# The binder interface with UPF0102 protein OXH18_20440, swap by swap

The target is UPF0102 protein OXH18_20440 from Cyanophyceae.

Target sequence: MTIPPPSAPQPRSPRSSSTQSTKASTRETGLWAEALVAQWLKQQGWKILQQRWHCRWGELDLVAHQPHRQANEATIAFVEVKARSSKSWDLNGRSAITKQKQSKLGKAAALFLAEHPPLMHLPCRFDVALVQVHPRFAKSNRCDRFSPDSPSEIIIQLGQPIGFPSCCLSLQHYIPAAFELLE

Starting binder sequence: PPLTLDFIIRLLFEMFEELKEDDDDDDDRRGSFFGSRDFRRVLRKLEKSGEFSDDDRRLFKRFLRR

A model of the two together, with the target as the first chain:
Amino acid sequence: MTIPPPSAPQPRSPRSSSTQSTKASTRETGLWAEALVAQWLKQQGWKILQQRWHCRWGELDLVAHQPHRQANEATIAFVEVKARSSKSWDLNGRSAITKQKQSKLGKAAALFLAEHPPLMHLPCRFDVALVQVHPRFAKSNRCDRFSPDSPSEIIIQLGQPIGFPSCCLSLQHYIPAAFELLE
Amino acid sequence: PPLTLDFIIRLLFEMFEELKEDDDDDDDRRGSFFGSRDFRRVLRKLEKSGEFSDDDRRLFKRFLRR
């Protein structure tokens, strides 16, 4: 009995639990959105220091480091990744992050930096990446596919649909310094 | 503008005060994997890291004595 019937079971019964399928798809979509943004950042010359780092005060989706010839001019970006299937949800990236969430991100970032003292002296900022989830049928025929085993095989461009196992995503906007913490 | 070091340090101290309140409760057992003892370890790491001025290090030491 192991398999699952398919423990599958889920997969196929599946669809019958559209509510659960939607929730699982939303979590999975979020993970793929973060992977897409992480790869795009790497292609822009950033190094990814952490993914899904969490602490008592919150979670950081991506922590990225942009190196510089002079080490004291490098930059740390804490990147929040937002994935949505409807454009009406957020017409500008600024409204994607509430003040309460900004406060939690600030505390999480402060602790992250304290755990890595050399990084505390670098300029740090909060960026937002807006990822659109596309209907599967509209993009499945012609999407380049993301391969976690060979991520450099795809050059990621803003707005370009990329196929993932369970969805089709595009990085629509990347907003550097999307908000500042209020003192 | 990026986070300033002074702002980061102030925020860390606010977070420390939050932990002291939690240590008076059982919350650090229920969902917290980071308590005041862990935070003191972080401050000691900062103080000994060699990345900060003598003034900043004295500030960290003052908090470690609290």

The structures and binding effects described here are all computed predictions; none has been measured.

## Helix 1 and the surface around target Met120

Trial 1 makes three swaps. Introduced into the starting design, the first reference, I8Q/R29P/V42L is predicted to produce a gain in binding. All three carry forward. On helix 1, Ile8 packs on the target's Ala110, Leu113 and Met120; Gln8 gives up Ala110, but its side chain hydrogen-bonds to the backbone of Met120. That bond, which isoleucine cannot make, may be part of the gain. On helix 2, Leu42 keeps Val42's packing on target Ala114 and adds Glu115. Position 29, in the loop between the helices, has no steady target contact either way.

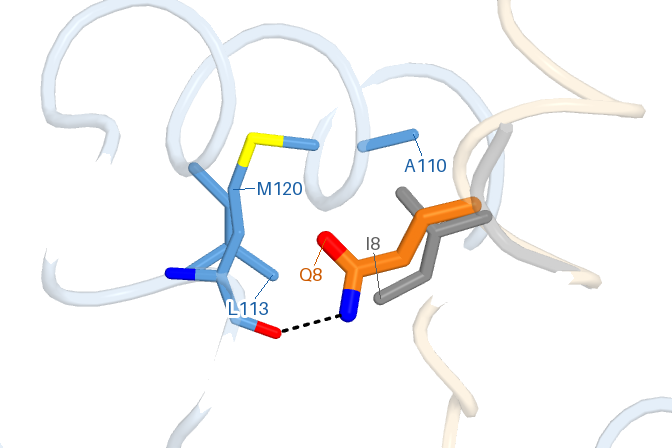
Close-up of I8Q with the target's Ala110, Leu113 and Met120; the old side chain is gray, the new one orange and the target's residues blue. Each close-up shows one of several predicted models, with close polar atoms joined by dashes; some don't hold up in repeat predictions, and the text doesn't count them.

Trial 2 works at both ends of helix 1 and in the loop after helix 2. R10L/L19F/E51K may render the binder far less potent than the reference, by prediction, so none is kept. In the reference, Arg10 forms a salt bridge with target Glu183, Leu19 packs on target Arg56 and Trp57, and Glu51 lies against target Pro117, Pro118 and His121. The variant has no reliable modelled pose, so its new contacts are unknown. Leu10 cannot supply the charge that Arg10 offers Glu183, a likely part of the cost.

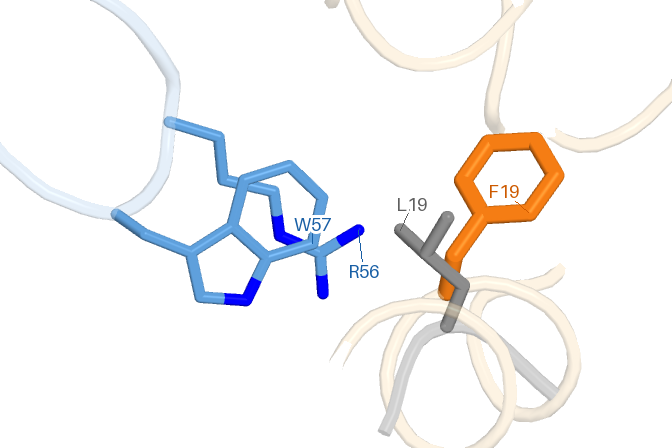
Close-up of L19F with the target's Arg56 and Trp57.

Trial 3 makes three swaps on helix 1 and one on helix 2. Carrying F7R/R10K/M15Q/L42Y, the binder is predicted to be severely impaired against the reference, which stands. Phe7 had packed on target Leu181, Leu182 and Glu183, Met15 on target Trp57 and Lys107, and Leu42 on target Ala114 and Glu115. Again the model settles on no trustworthy pose. One plausible problem is Arg7, which puts a charge where a greasy ring had met two leucines. R10K keeps its positive charge, so loss of charge there cannot be the explanation.

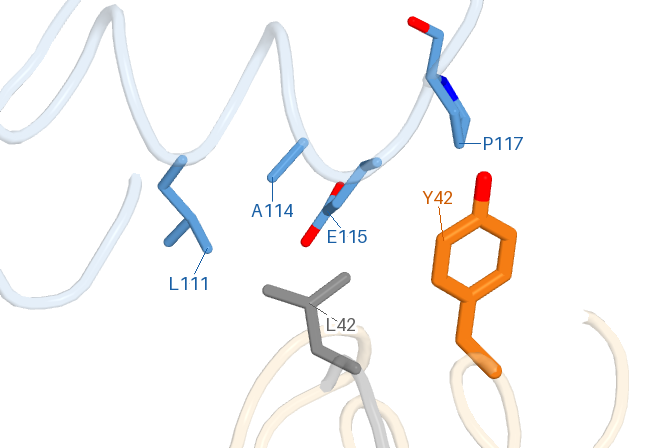
Close-up of L42Y, laid onto the earlier design's pose, with the target's Leu111, Ala114, Glu115 and Pro117.

Trial 4 swaps two residues on helix 1 and one on helix 2. Bottom line on Q8A/E14Q/F39Y: much poorer predicted binding, and the reference is unchanged. It loses Gln8's hydrogen bond to the Met120 backbone, Glu14's charge toward target Lys107, and the Phe39 ring that packs on target Trp57. No dependable pose emerges to show what replaces them. Ala8 is too short and nonpolar to restore the hydrogen bond, which may contribute, but the three swaps cannot be separated.

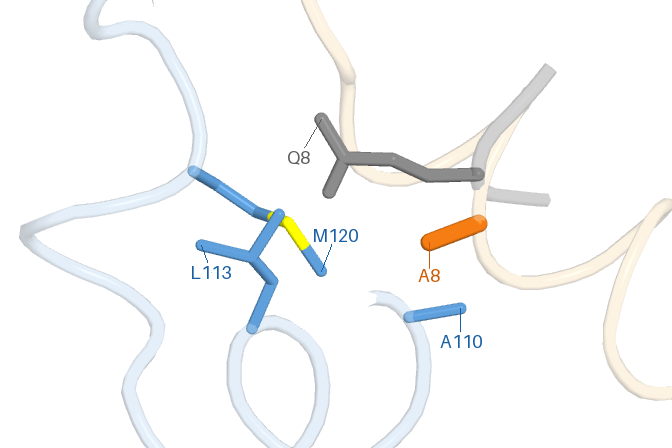
Close-up of Q8A with the target's Ala110, Leu113 and Met120.

## The N-terminal loop beside target Cys124

Trial 5 spreads four swaps across the interface. Taken together, L3I/L19Q/F33T/E51V appears to disfavor binding, a plain predicted loss, and is dropped. Ile3, in the N-terminal loop, keeps Leu3's packing on target Cys124 and adds Leu181. Elsewhere contacts thin out: Gln19 holds Trp57 but not Arg56, Thr33 loses Phe33's packing on target His54, and Val51 only grazes His121. Arg10's salt bridge also goes. Val51, smaller and uncharged, is probably a poor stand-in for Glu51.

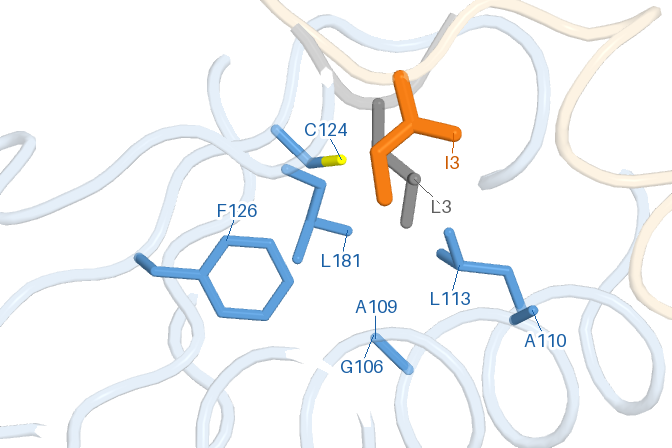
Close-up of L3I with the target's Gly106, Ala109, Ala110, Leu113, Cys124, Phe126 and Leu181.

Trial 6 returns to position 3, with swaps on both helices and in the loop after helix 2. Scored: L3F/L11K/L42F/F52Y. Verdict: a large predicted loss, so the reference holds. Leu3 had packed on target Cys124, Leu11 on target Gly106 and Ala110, Leu42 on target Ala114 and Glu115, and Phe52 on target Met120. The variant's pose is too uncertain to read. Lys11 is the likeliest offender, since it sets a charge against a small, nonpolar patch.

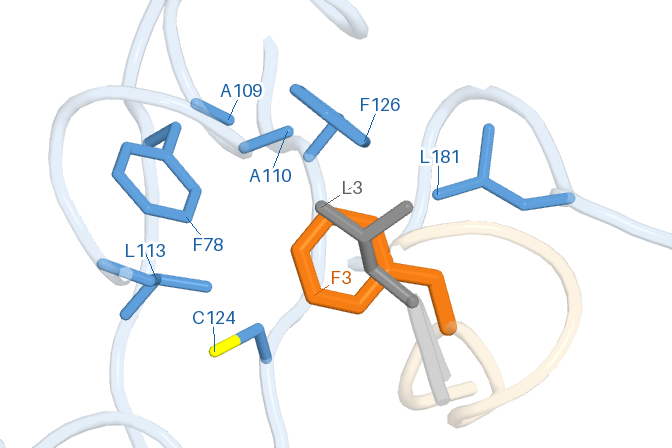
Close-up of L3F with the target's Phe78, Ala109, Ala110, Leu113, Cys124, Phe126 and Leu181.

## Helix 2 and the loops that flank it

Trial 7 changes two helix 2 residues and one in the loop beyond. Introduced into the reference, F39T/S49R/F52H is predicted to produce a large loss in binding, and none is retained. The binder shifts on the target. Phe39's packing on Trp57 dwindles to a light touch on Arg56, Arg49 trades Ser49's packing on target Pro117 for a glancing contact with Met120, and His52 has no steady partner. Thr39 is probably too small to cover Trp57 as phenylalanine does. The shift also brings binder Asp38 near target Glu115, two like charges.

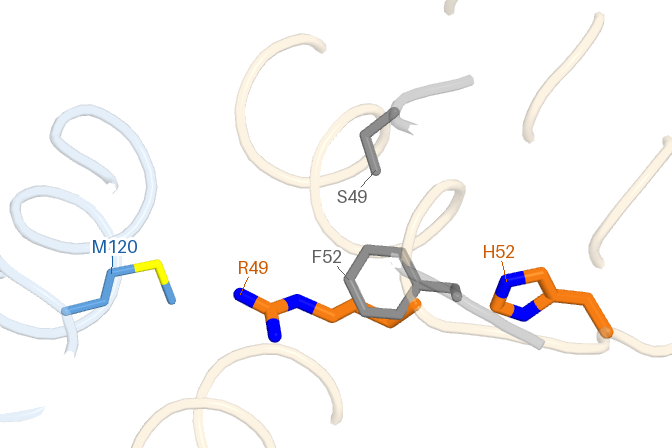
Close-up of S49R and F52H, with the old binder laid onto the new pose, beside the target's Met120.

Trial 8 pairs two helix 1 swaps with one in the loop before helix 2. F7H/M15I/F34E may render the binder far less potent than the reference, by prediction, and the reference stays. His7 keeps only Leu181 of Phe7's three contacts. Ile15 still packs on Trp57 and Lys107, so its contacts reveal no fault. Phe34 had packed on target Trp57 and Leu111 while its backbone hydrogen-bonded to Arg56; Glu34 loses all of this as the pose shifts. A charged side chain probably suits that nonpolar spot badly.

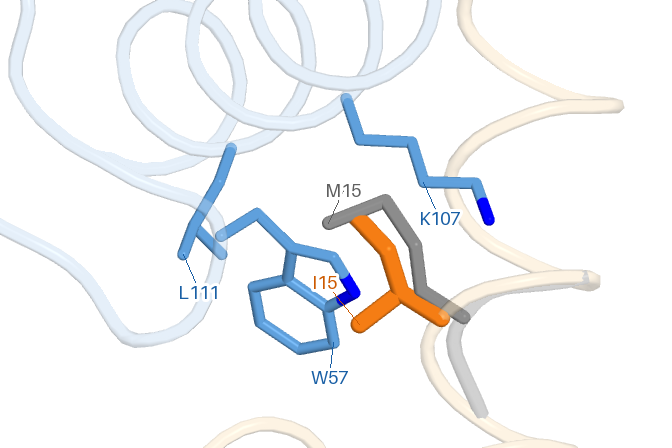
Close-up of M15I with the target's Trp57, Lys107 and Leu111.

Trial 9 touches the N-terminus, helix 1 and the end of helix 2. Carrying P1R/F7R/S49L, the binder is predicted to be impaired relative to the reference, which is kept. Pro1 packs on target Glu180; Arg1 makes a backbone hydrogen bond there instead. Arg7's side chain hydrogen-bonds to the backbone of Leu182 but no longer packs on Leu181 or Glu183. Leu49 still packs on Pro117. The new bond at position 7 probably does not repay the lost packing, though Arg10's salt bridge disappears too.

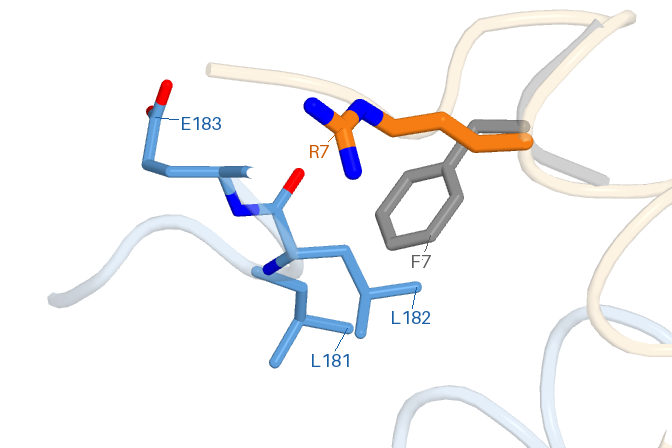
Close-up of F7R with the target's Leu181, Leu182 and Glu183.

Trial 10 combines three helix 1 swaps with one at position 34. Bottom line on L5M/Q8L/L11N/F34Y: poorer predicted binding, and nothing is carried forward. Met5 still packs on Met120. Leu8 regains Ala110 but loses the hydrogen bond to the Met120 backbone, and Asn11 only brushes target Gly106, Lys107 and Ala110. Tyr34 keeps the backbone bond to Arg56 and gains a hydrogen bond to Glu115, yet gives up Trp57. At position 8, extra packing may not make up for the missing hydrogen bond.

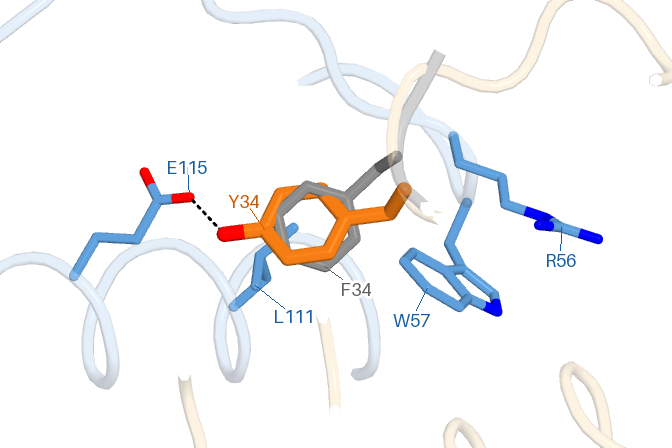
Close-up of F34Y with the target's Arg56, Trp57, Leu111 and Glu115.

## The first two residues and the far loop

Trial 11 changes the first two residues, the end of helix 1 and the loop before helix 2. Taken together, P1N/P2A/D24A/F33A appears to favor binding, a plain predicted gain. All four join the reference. Asn1 leaves Glu180 to pack on target Pro123, and its side chain hydrogen-bonds to the Cys124 backbone. Ala2 pairs backbone to backbone with Cys124 and packs on Cys124 and Phe126, where Pro2 had barely made contact. Asn1's polar side chain, able to make a bond proline's cannot, plausibly helps. Ala33 loses His54, and position 24 touches nothing steadily before or after.

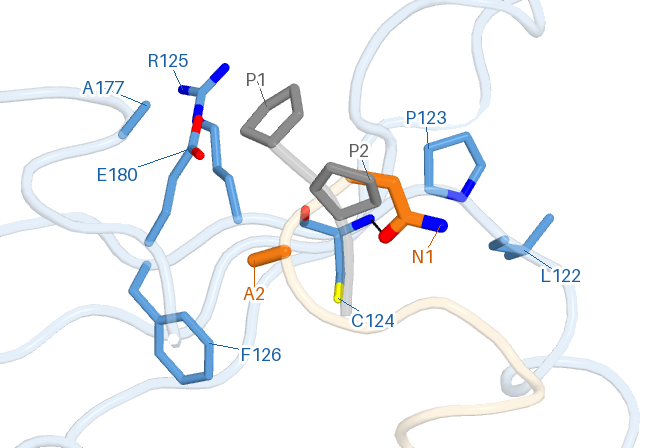
Close-up of P2A and P1N with the target's Leu122, Pro123, Cys124, Arg125, Phe126, Ala177 and Glu180.

Trial 12 tests two helix 1 positions and the far loop. Scored: L5Q/D6T/E51T. Verdict: a predicted loss, so the trial 11 design remains the reference. Gln5 merely skims Met120, where Leu5 had packed. Position 6 has no steady contact in either design. Glu51 had packed on Pro117, Pro118 and His121 and hydrogen-bonded to His121 through both backbone and side chain; Thr51 keeps none of it. Threonine's shorter, uncharged side chain is a likely reason.

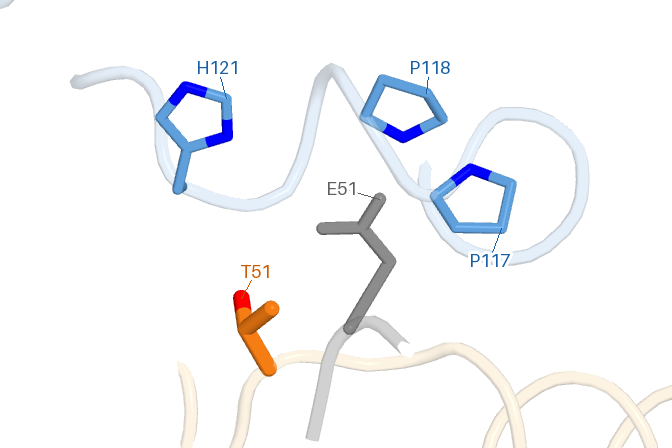
Close-up of E51T with the target's Pro117, Pro118 and His121.

Trial 13 puts one swap on helix 1, two on helix 2 and one in the far loop. Introduced into the reference, F7E/L43M/L46V/E51P is predicted to produce a large loss in binding, and all four are discarded. Phe7 had packed on Leu181 and Glu183, Leu46 on Ala114 and Pro117, and Glu51 on its proline and histidine patch; Leu43 had no steady target contact. The modelled pose is unreliable. Glu7 would bring a negative charge toward target Glu183, and that repulsion may weigh against it.

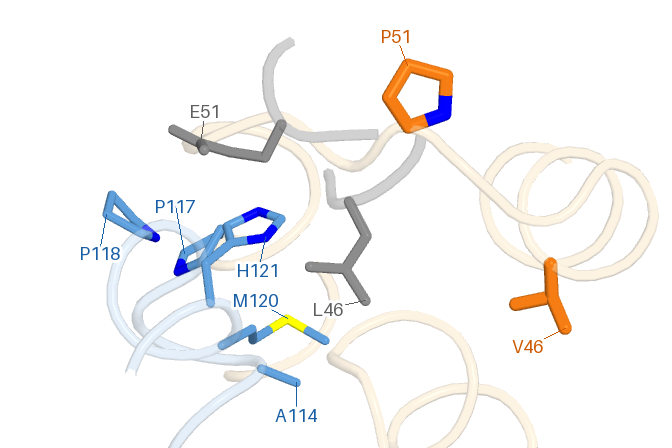
Close-up of E51P and L46V, laid onto the earlier design's pose, with the target's Ala114, Pro117, Pro118, Met120 and His121.

Trial 14 revisits positions 2, 15 and 34. A2L/M15I/F34I may render the binder far less potent than the reference, by prediction, and the reference stands. Leu2 keeps the backbone pairing with Cys124 but packs on Glu180 instead of Cys124 and Phe126, perhaps because it is bulkier than alanine. Ile15 again holds Trp57 and Lys107. Ile34 loses both Trp57 and the backbone bond to Arg56, and binder Phe39 comes away from Trp57 as well.

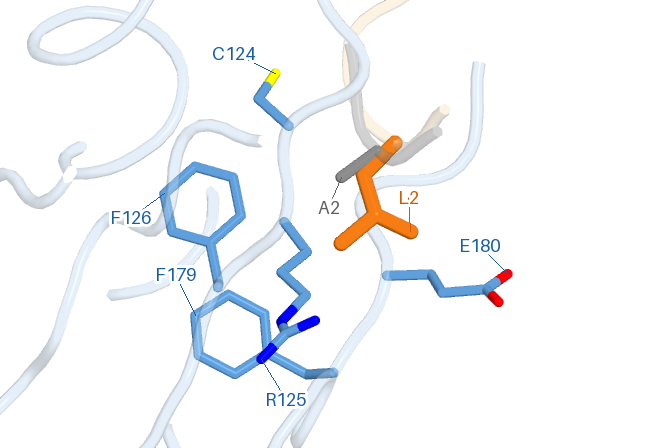
Close-up of A2L with the target's Cys124, Arg125, Phe126, Phe179 and Glu180.

Trial 15 makes two helix 1 swaps and one in the far loop. Carrying F7Y/L11K/E51Y, the binder is predicted to be severely impaired against the reference, which is retained. Phe7's packing on Leu181 and Glu183, Leu11's on Ala110 and all of Glu51's contacts are put at risk, and no firm pose shows what survives. Tyr51 replaces a compact, charged side chain with a bulky ring, a plausible mismatch, but the swaps were not separated.

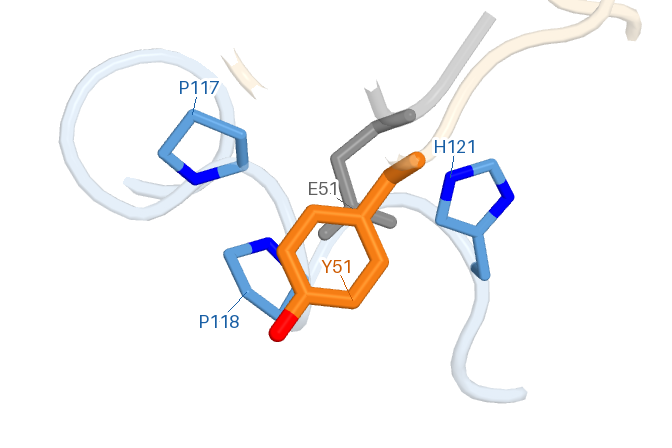
Close-up of E51Y, laid onto the earlier design's pose, with the target's Pro117, Pro118 and His121.

## The middle of helix 1 and its neighbors

Trial 16 changes three helix 1 residues and Phe52. Bottom line on L11M/L12M/M15R/F52L: much poorer predicted binding, with no change to the reference. Leu11 and Leu12 had packed on Ala110, Leu12 also on Ala114, Met15 on Trp57 and Lys107, and Phe52 on Met120. The new pose cannot be trusted in detail. Arg15 would set a positive charge beside target Lys107, the clearest suspect among otherwise greasy replacements.

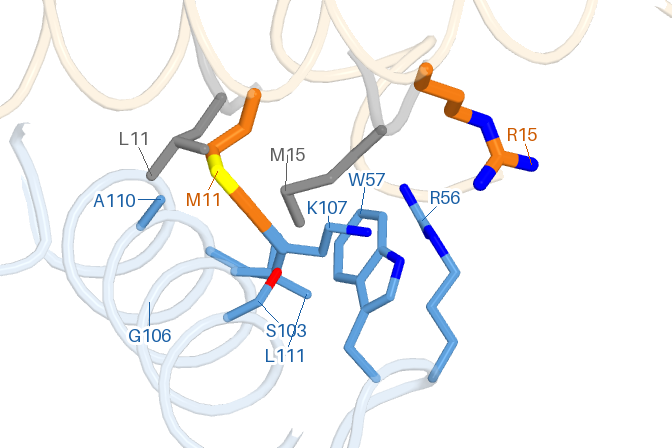
Close-up of L11M and M15R with the target's Arg56, Trp57, Ser103, Gly106, Lys107, Ala110 and Leu111.

Trial 17 swaps three residues along helix 1. Taken together, Q8V/M15Y/D22Y appears to disfavor binding strongly, by prediction, and is not adopted. Gln8 had bonded to the Met120 backbone, Met15 had packed on Trp57 and Lys107, and Asp22 had formed a salt bridge with Arg56. The variant gives no secure pose. Tyr22 lacks the negative charge that paired with Arg56, which may account for some of the loss.

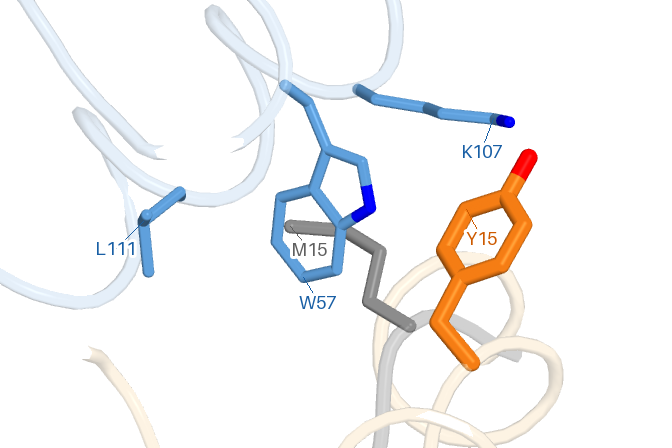
Close-up of M15Y with the target's Trp57, Lys107 and Leu111.

Trial 18 changes one residue in each helix and one in each outer loop. Scored: L3K/L19I/F39L/F52L. Verdict: a large predicted loss, leaving the reference in place. Leu3 had packed on Ala109, Cys124, Phe126 and Leu181, Leu19 on Arg56 and Trp57, Phe39 on Trp57, and Phe52 on Met120. No convincing pose replaces these. Lys3 puts a charge into a largely nonpolar pocket, the likeliest single problem.

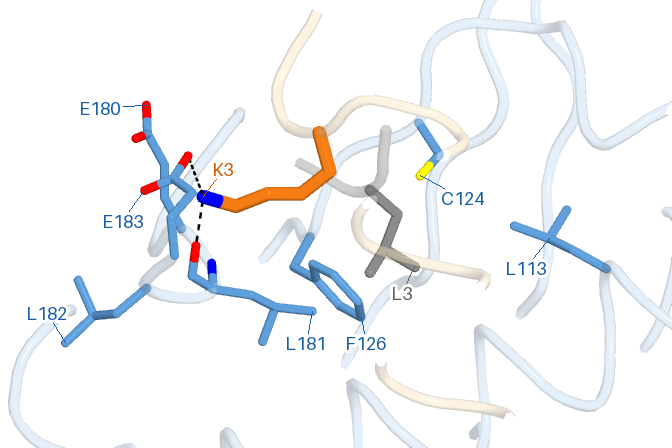
Close-up of L3K with the target's Leu113, Cys124, Phe126, Glu180, Leu181, Leu182 and Glu183.

The best design is therefore the one from trial 11, predicted to bind far better than the start.

Final binder sequence: NALTLDFQIRLLFEMFEELKEDDADDDDPRGSAFGSRDFRRLLRKLEKSGEFSDDDRRLFKRFLRR

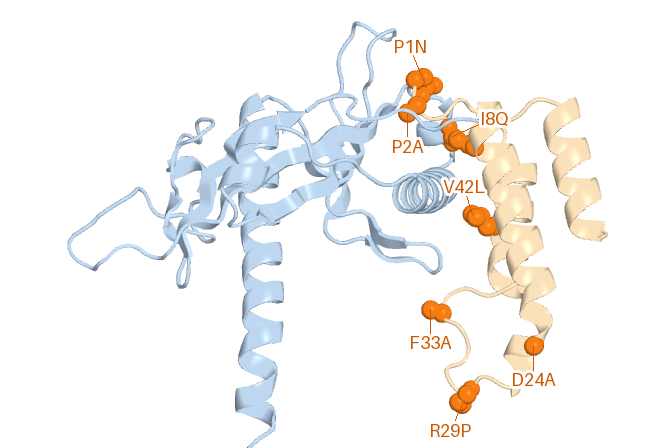
The whole final complex, with the target in pale blue, the binder in pale orange and the side chains that differ from the start as orange spheres.

## What this target wants from a binder

The predictions favor a greasy helix 1 edged with charge. Leu3, Leu5, Phe7, Leu11 and Leu12 cover the target's nonpolar surface from Leu181 and Cys124 to Ala110 and Ala114. Polar or charged replacements at 3, 5, 7 and 11 appear only in losing sets, so they are best avoided. Position 8 favors glutamine: every alternative seen there lacks its hydrogen bond to the Met120 backbone.

Around target Trp57, the predictions favor keeping Met15, Leu19, Phe34 and Phe39. No replacement at these positions appears in a winning set, although Ile15 keeps its contacts and its share of the blame is unclear. Arg10, Glu14 and Asp22 match opposite charges on Glu183, Lys107 and Arg56. Even the conservative R10K falls in a losing set, but company clouds that result.

On helix 2, leucine at 42 is favored over valine, while aromatic rings there came only with losses. Glu51 is the most consistent lesson of the far loop: lysine, valine, threonine, proline and tyrosine all sit in losing sets. Phe52 also looks worth keeping. At the N-terminus, asparagine then alanine is favored, and a bulkier residue 2 is a risk. Phe33 seems dispensable, since its contact vanishes in a winning set. Because swaps were always made together, each of these preferences remains provisional.